A minibinder at the pocket of a peptidyl-prolyl isomerase

The surface covered by this binder is a pocket lined with aromatic side chains, bordered by exposed strands on one side and a glycine-rich loop on the other. It belongs to a peptidyl-prolyl cis-trans isomerase from Burkholderia multivorans.

Target sequence: MSVITTASGLKYEDLTEGTGAEAQAGQTVSVHYTGWLTDGQKFDSSKDRNDPFAFVLGGGMVIKGWDEGVQGMKVGGVRRLTIPPQLGYGVRGAGGVIPPNATLVFEVELLAV

Starting binder: MSEEEKLQRNMDRMKKMFEIAEEFKKEVKGKSRKEKIKILEEKQKEIDKYAIPPMSDEPYQKMEKLI

Folding the sequences together gives this model.
């Protein structure tokens, strides 16, 4: 599995290939995720809450790196996203858990489309 | 909880965050920059109660543009 860098600077790598339906913009998708800072600190996980996260893909409900990076995943797949600050929370950071100018690493498992 | 109910919950979170940004817009009208920054910090803390990663930070950006 190779890491892909898109024109936006997003990096992604399929850790597990999904076999189900492909996620497309406009669809409601459901995922599990875990997010880390580049030093390895976990800042959140939907698995820890046993609470899959649902959103409309491409709808601006999530950071830009997710709206780009989740597209094309197939149900059952796991994709690692390395999200530069401009596709994440930029200079502001988030909620005291994500510092300014942070690169974010997520592992996203697509559960349903 | 159904997937549709989970989606609605996250949509409600976003709605609340934008409502707080609209309250900010009203509260800072006519204020000095220093006063606006103080109000901004309070509103950002309030929005933080509804935000979860990976949710968009657009409501925060909307407020920051008014400083």
């Amino acid at each position: 599995m190779s890491v892909i860098t898109t024109a936006s600077g997003l990096k992604y790598e399929d850790l597990t290939e999904g076999t189900g339906a492909e996620a497309q913009a406009g669809q409601t998708v459901s995922v599990h995720y875990t997010g880390w800072l580049t030093d390895g600190q976990k800042f959140d996980s939907s698995k820890d809450r046993n609470d899959p996260f649902a959103f409309v893909l491409g709808g601006g409900m999530v950071i830009k790196g997710w709206d780009e990076g989740v597209q094309g995943m197939k149900v059952g797949g796991v994709r690692r996203l390395t999200i530069p600050p401009q596709l994440g929370y930029g200079v502001r950071g988030a909620g005291g858990v994500i510092p300014p100018n942070a690169t974010l690493v997520f592992e996203v498992e697509l559960l349903a489309v | 909880m159904s997937e549709e109910e989970k989606l609605q919950r996250n949509m409600d979170r976003m709605k609340k965050m934008f409502e707080i940004a609209e309250e900010f817009k009203k509260e800072v009208k006519g204020k000095s920059r220093k006063e606006k920054i103080k109000i901004l910090e309070e509103k950002q803390k309030e929005i933080d109660k509804y935000a979860i990663p990976p949710m968009s930070d657009e409501p925060y950006q909307k407020m920051e543009k008014l400083i």

The binder has 67 residues and three helices. Its first helix lies across the target's strands, a loop from I52 to S56 enters the pocket, and its third helix passes the target's Y89 and R92. All structures and outcomes here are computed predictions, not measurements. Each step mutates the best binder so far, the working design, and is compared with it. Mutated residues are always the binder's, and the partners they touch are the target's.

The first step makes E3->D, P53->Q and S56->K. E3 hydrogen-bonds to S30, P53 meets Y33 and F43, and S56 lies against M61 and V62. The modelled interaction gets much weaker. D3 keeps its bond and Q53 even reaches Y89 and I98, but K56 loses the packing against M61. Long polar side chains may fit these largely nonpolar surroundings poorly.

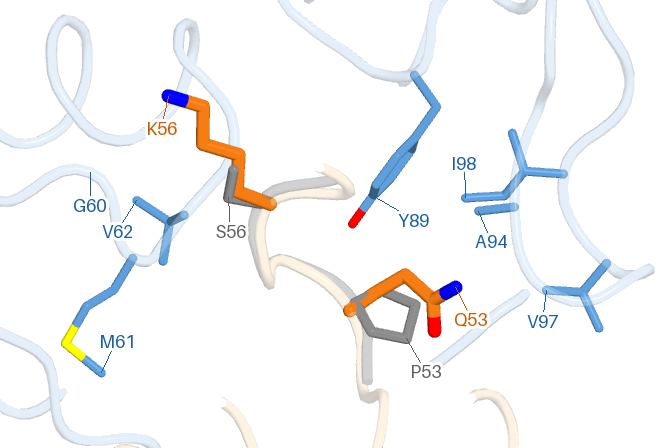
P53->Q and S56->K near the target's M61, V62, Y89 and I98, with old side chains gray, new ones orange and target residues blue. Throughout, dashed lines are the polar contacts of just the one model drawn; the description keeps to bonds found in a majority of the models.

Next come L7->G, R9->Y and P54->E. L7 covers a patch formed by T28, A54, F55, V56 and M61, R9 pairs with D51, and P54 sits among Y33, F53, V62, W66 and F106. The predicted loss is large, and the binder has no reliable placement. Stripping away the leucine, breaking the salt bridge or burying an acid could each be responsible.

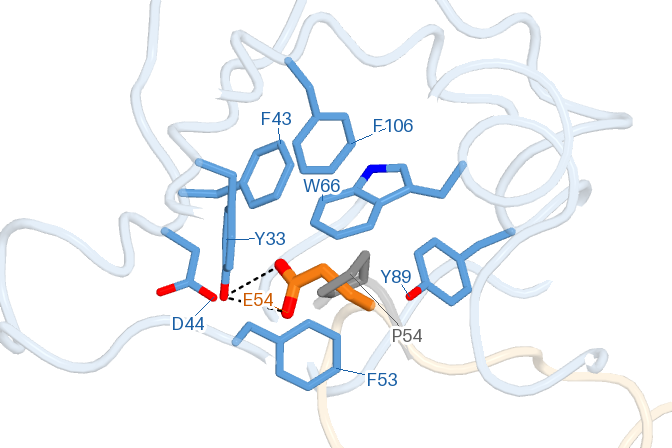
P54->E among the target's Y33, F53, W66 and F106.

R9->A and N10->D alter the arginine paired with D51 and an asparagine that touches the target's F53 and hydrogen-bonds to the backbone of A54. A large predicted loss follows. D10 keeps those contacts but lies close to D51, while A9 loses touch with the target. Attraction has probably given way to repulsion.

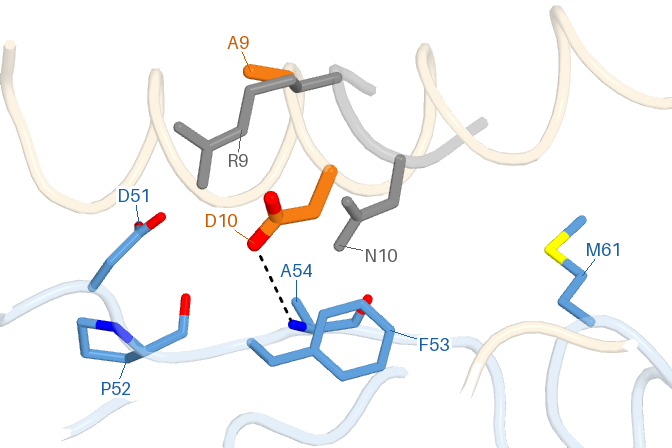
N10->D and R9->A beside the target's D51, F53 and A54.

P53->M and P54->Y replace both loop prolines, the first beside F43 and Y33 and the second inside the pocket. The modelled interaction weakens sharply, leaving no dependable binding position. Tyrosine may be too large for the pocket, and the loop may also lose rigidity.

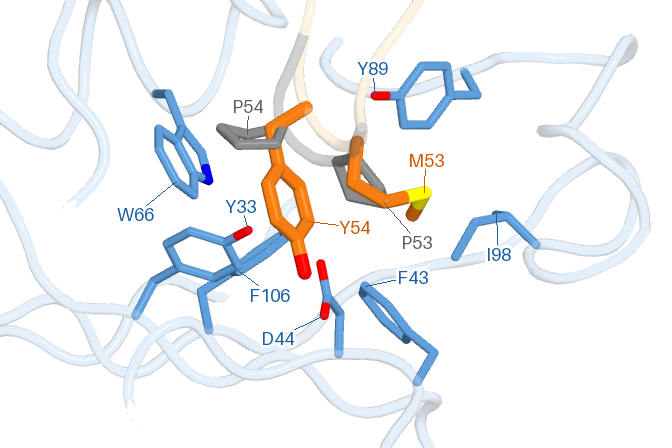
P54->Y and P53->M with the target's Y33, F43, W66 and Y89.

K6->I and Q44->R change residues at the fringe: K6 brushes D51, P52 and A54, and Q44 grazes R92. The prediction is essentially unchanged, and neither is kept. I6 settles against the target's P52, F53 and A54, while R44 stays peripheral, so added contact need not bring a predicted gain.

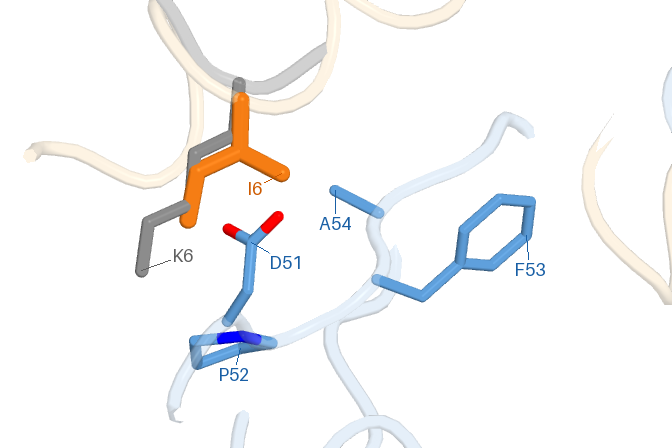
K6->I beside the target's D51, P52, F53 and A54.

With N10->M and S56->A, the positions in question are the asparagine bonded to A54 and the serine against M61 and V62. The modelled interaction gets weaker. A56 preserves the serine's contacts. M10 reaches M61, which the binder's M11 stops touching, and it cannot make the hydrogen bond to A54, a plausible source of the cost.

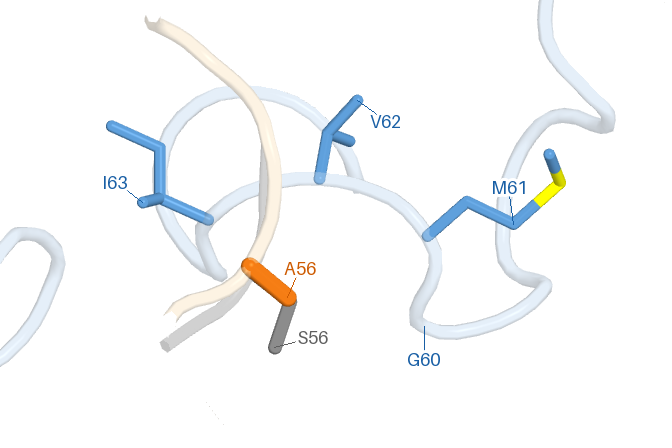
S56->A next to the target's G60, M61, V62 and I63.

The next step combines E3->I, D57->E and E64->A. E3 bonds to S30, D57 touches Y89 and pairs with R92, and E64 only skims R92. The result is a predicted gain, and all three mutations enter the working design. I3 rests against S30, E57 keeps Y89 but gives up R92, and A64 makes no lasting contact. The binder's K6 now forms a salt bridge with D51. That pairing or the nonpolar cover at position 3 may help, though no mutation is tested alone.

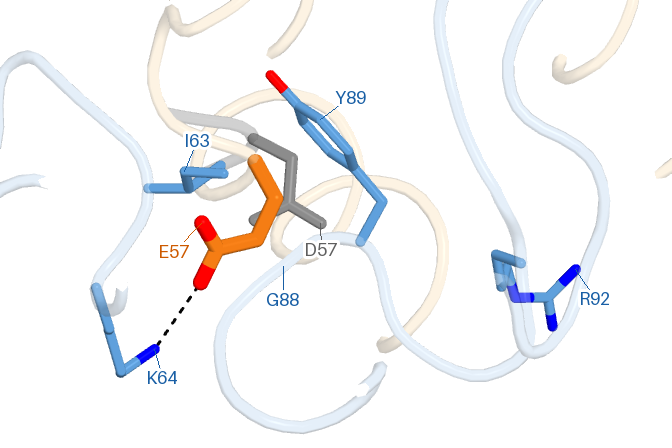
D57->E near the target's K64, Y89 and R92.

I3->V and P54->M change the isoleucine on S30 and the proline against Y33, F53 and W66. The modelled interaction becomes far weaker. V3 still touches S30. M54 keeps the backbone hydrogen bond to I63 and meets W66 and F106, but leaves Y33 and F53, and the binder's M55 also loses the target's F53. A long, flexible side chain seems to seat the loop less well.

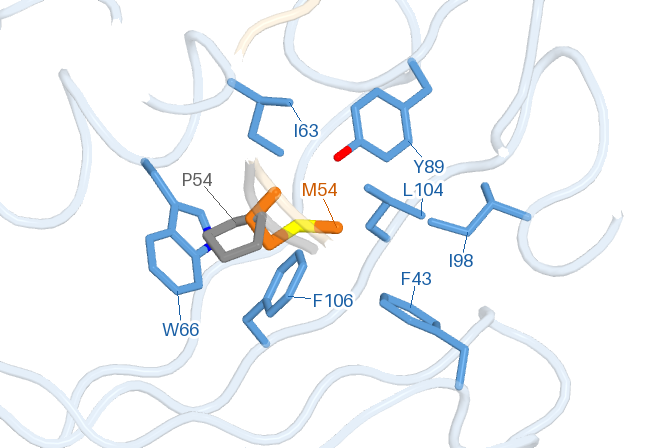
P54->M among the target's I63, W66, Y89 and F106.

K6->S, M14->F and M55->F are tried together. K6 pairs with D51, M14 lightly touches G60 and M61, and M55 lies on the target's F53 with its backbone bonded to Y89. This brings a predicted loss. S6 trades the salt bridge for bonds to the backbone of P52 and A54, and F55 retains the methionine's contacts. F14 reaches M61 as the binder's L7 and S56 lose it, so the ring may displace useful packing.

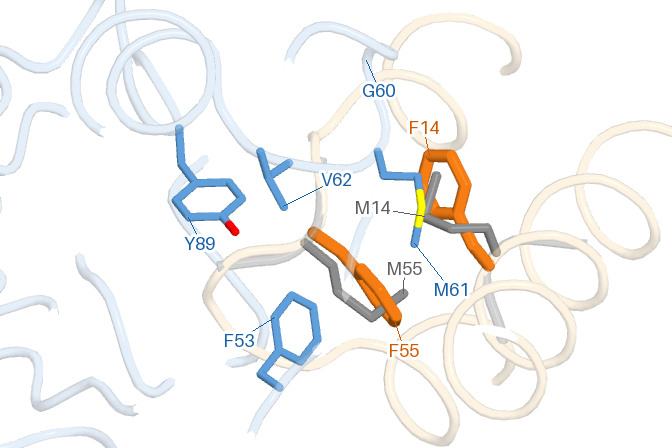
M55->F and M14->F near the target's F53, M61 and Y89.

L7->F, S56->F and A64->L enlarge the leucine on the strand patch, the serine beside M61 and V62, and an alanine with no regular partner. The predicted loss is severe, and the binder finds no convincing position. Crowding is a reasonable guess, especially at position 56, where the main chain lies directly against the target.

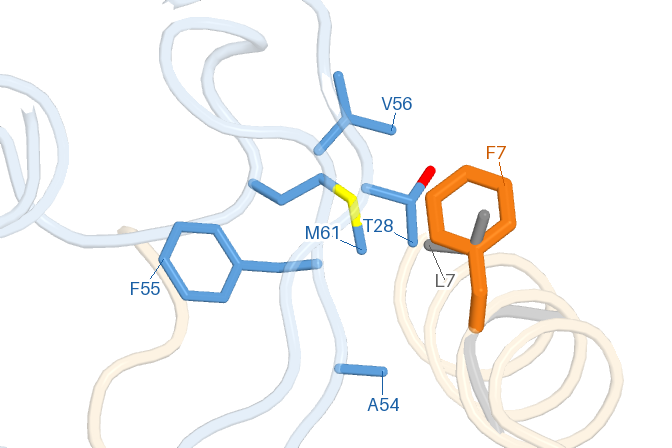
L7->F over the target's T28, A54, F55, V56 and M61.

L40->W changes a residue without a stable target contact, and P54->V changes the pocket proline. The modelled interaction holds about level, and the working design stays as it is. W40 remains out of contact. V54 touches Y33, F53, W66 and F106 and keeps the bond to I63, suggesting that a compact nonpolar side chain can stand in for proline.

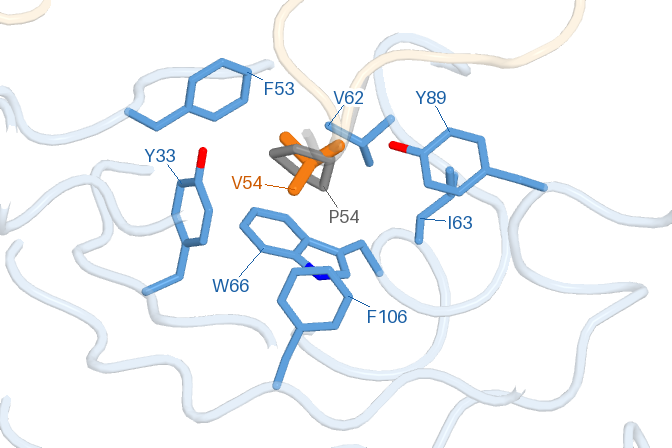
P54->V among the target's Y33, F53, W66 and F106.

K6->R and K65->D concern the lysine paired with D51 and another with no consistent partner. The modelled interaction gets stronger, and both are carried forward. R6 keeps the salt bridge and also lies against P52, while D65 has no firm contact at this stage. Arginine's broad, flat end group may suit this edge, although an effect of the charge reversal cannot be excluded.

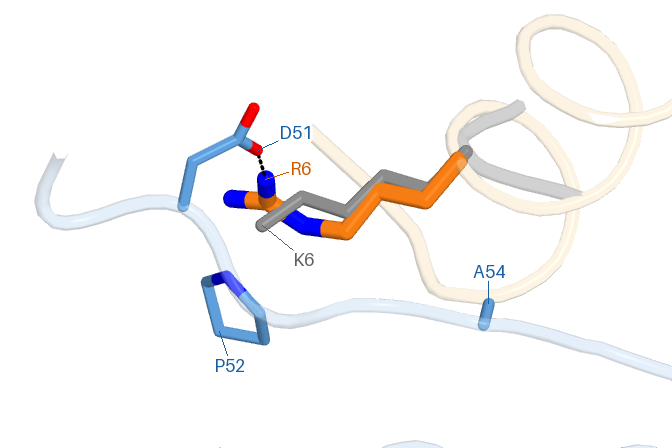
K6->R beside the target's D51, P52 and A54.

R6->Q, L7->F and D48->L follow. R6 meets D51 and P52, L7 covers the strand patch, and D48 touches G95. A predicted loss results. Q6 bonds to S30 but gives up D51, F7 keeps the leucine's partners, and L48 moves to V97. The missing salt bridge is a likely contributor. Since F7 can be placed here, it probably does not by itself explain the earlier failure to dock.

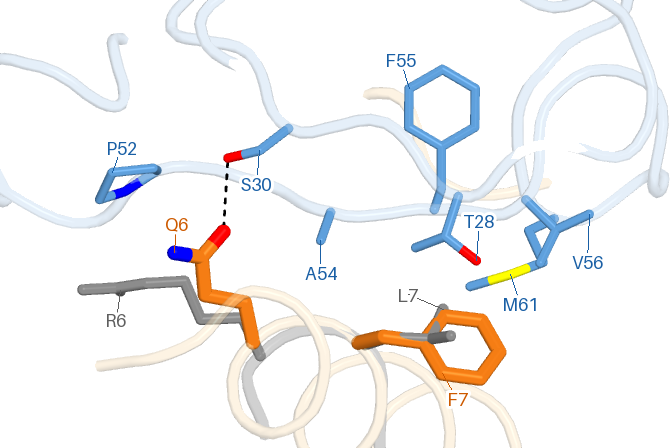
L7->F and R6->Q near the target's T28, S30, P52 and M61.

The next mutations are R6->W, M55->V and E57->Q. R6 pairs with D51, M55 lies on the target's F53, and E57, still against Y89, by now pairs with the target's K64. The modelled interaction is much weaker. W6 touches S30 and P52, V55 keeps the methionine's partners, and Q57 bonds to the backbone of G88. The salt bridges from positions 6 and 57 are both gone, which may account for the decline.

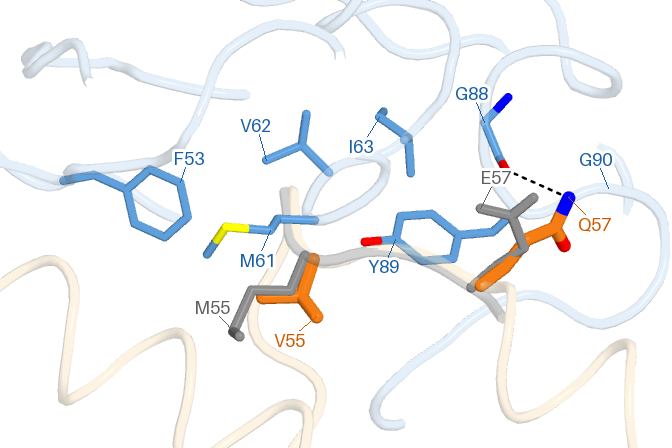
M55->V and E57->Q near the target's F53, G88 and Y89.

S56->E and E57->K alter neighbors, the serine against M61 and V62 and the glutamate paired with K64. The prediction is a large loss. E56 keeps its backbone bond to M61 but no longer nestles against that residue, and K57 retains only Y89. A lysine is presumably unwelcome between the target's basic K64 and R92.

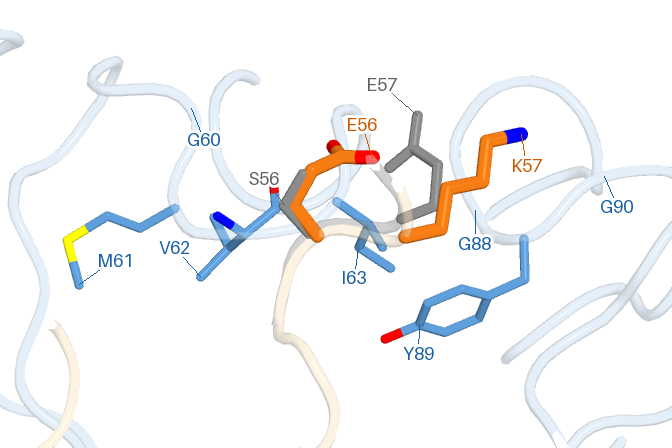
S56->E and E57->K beside the target's M61, V62 and Y89.

E57->D and Q61->E involve the same glutamate and a glutamine at the edge of R92. There is no appreciable predicted change, and neither is adopted. D57 stays on Y89 and pairs with R92 in place of K64, while E61 has no persistent partner. Either acid seems able to find a positive charge from position 57.

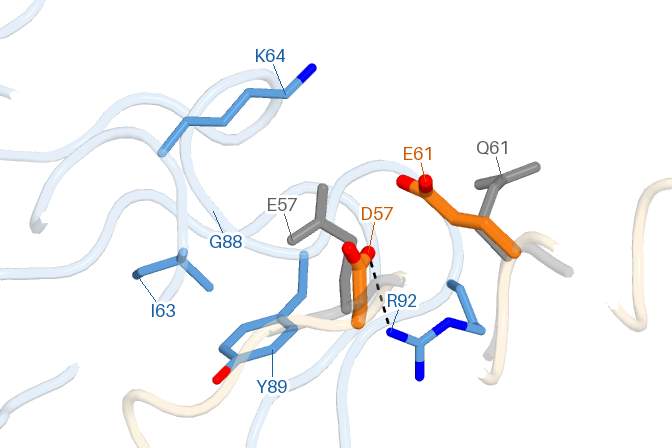
E57->D and Q61->E near the target's K64, Y89 and R92.

I52->E and P53->F act at the pocket's mouth, where I52 touches the target's F53 and P53 meets F43, D44 and Y33. The modelled interaction strengthens, and the working design takes both. E52 pairs with R49 and hydrogen-bonds to Y33, despite lying near the acidic D44 and D51. The new phenylalanine spreads across F43, D44, Y89, A94, V97 and I98. It probably fills a nonpolar recess that proline leaves open, though the credit cannot be divided between the two mutations.

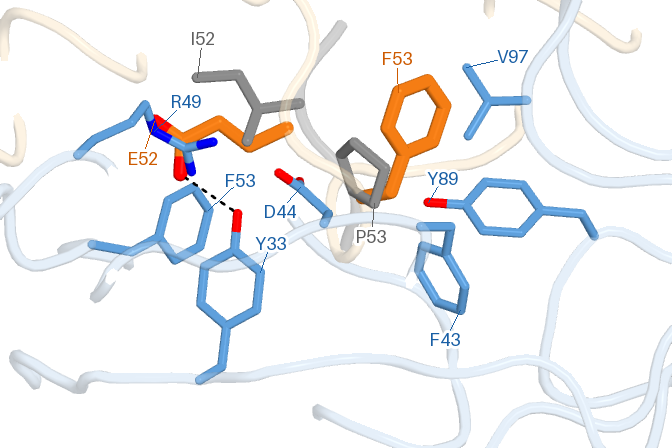
P53->F and I52->E among the target's Y33, F43, R49, Y89 and V97.

R6->Q, L7->Y and F53->D then change the arginine on D51, the leucine on the strand patch and that phenylalanine. The predicted loss is large. Q6 again lacks the salt bridge, and Y7 loses A54. D53 turns toward Y33 and R49, close to the like-charged D44, and the binder's E52 loses its bond to Y33. Vacating the recess and crowding acids together are both likely costs.

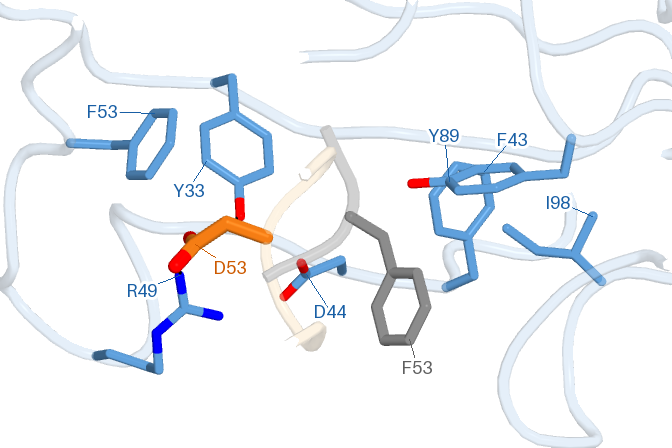
F53->D near the target's Y33, F43, D44 and R49.

N10->D and E57->S replace the asparagine bonded to A54 and the glutamate paired with K64. The modelled interaction gets much weaker. D10 keeps the asparagine's contacts, and S57 touches Y89 without a salt bridge. Each mutation echoes an earlier predicted loss, one adding an acid on the D51 side and the other removing the acid at position 57.

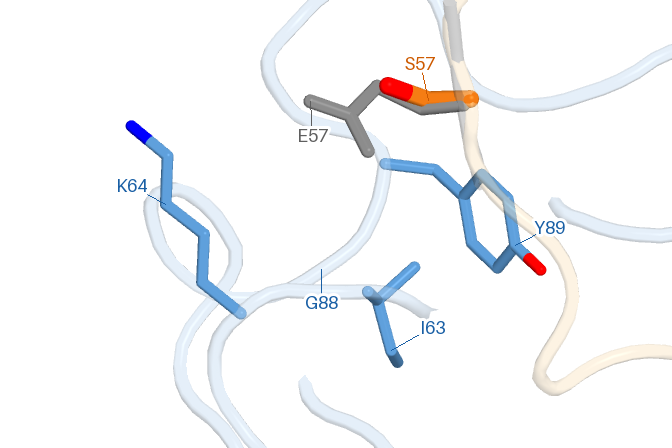
E57->S beside the target's K64, G88 and Y89.

The best design overall is the one completed at the seventeenth step, carrying E3->I, K6->R, I52->E, P53->F, D57->E, E64->A and K65->D. Its modelled interaction is far stronger than that of the start, and its interface is predicted with confidence. In this complex the binder's Q61, A64 and D65 also gather around the target's R92, with D65 forming a salt bridge.

Final binder: MSIEERLQRNMDRMKKMFEIAEEFKKEVKGKSRKEKIKILEEKQKEIDKYAEFPMSEEPYQKMADLI

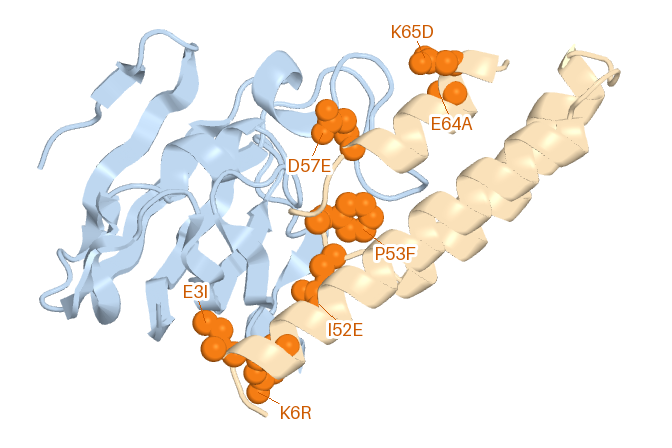
The final complex, with the target pale blue, the binder pale orange and the side chains that differ from the start as orange spheres.

Because the mutations come in groups, the preferences of this target are inferences. In the binder's loop, the predictions favor a compact nonpolar residue, proline or valine, at position 54, an aromatic ring at 53 toward the target's F43, Y89 and I98, and a glutamate at 52 toward R49. They favor keeping methionine at 55 and serine at 56, along with the loop's backbone hydrogen bonds to the target's M61, I63 and Y89.

On the first helix, they favor isoleucine at 3 and leucine at 7 over the strands, arginines at 6 and 9 facing the target's D51, and a neutral asparagine at 10 bonded to its A54. On the third helix, position 57 is best kept acidic, within reach of the target's K64 or R92. The changes to avoid, by the same predictions, are long, bulky or charged side chains at 54 and 56, an acid at 10 or 53, and the loss of the salt bridges on either side of the pocket.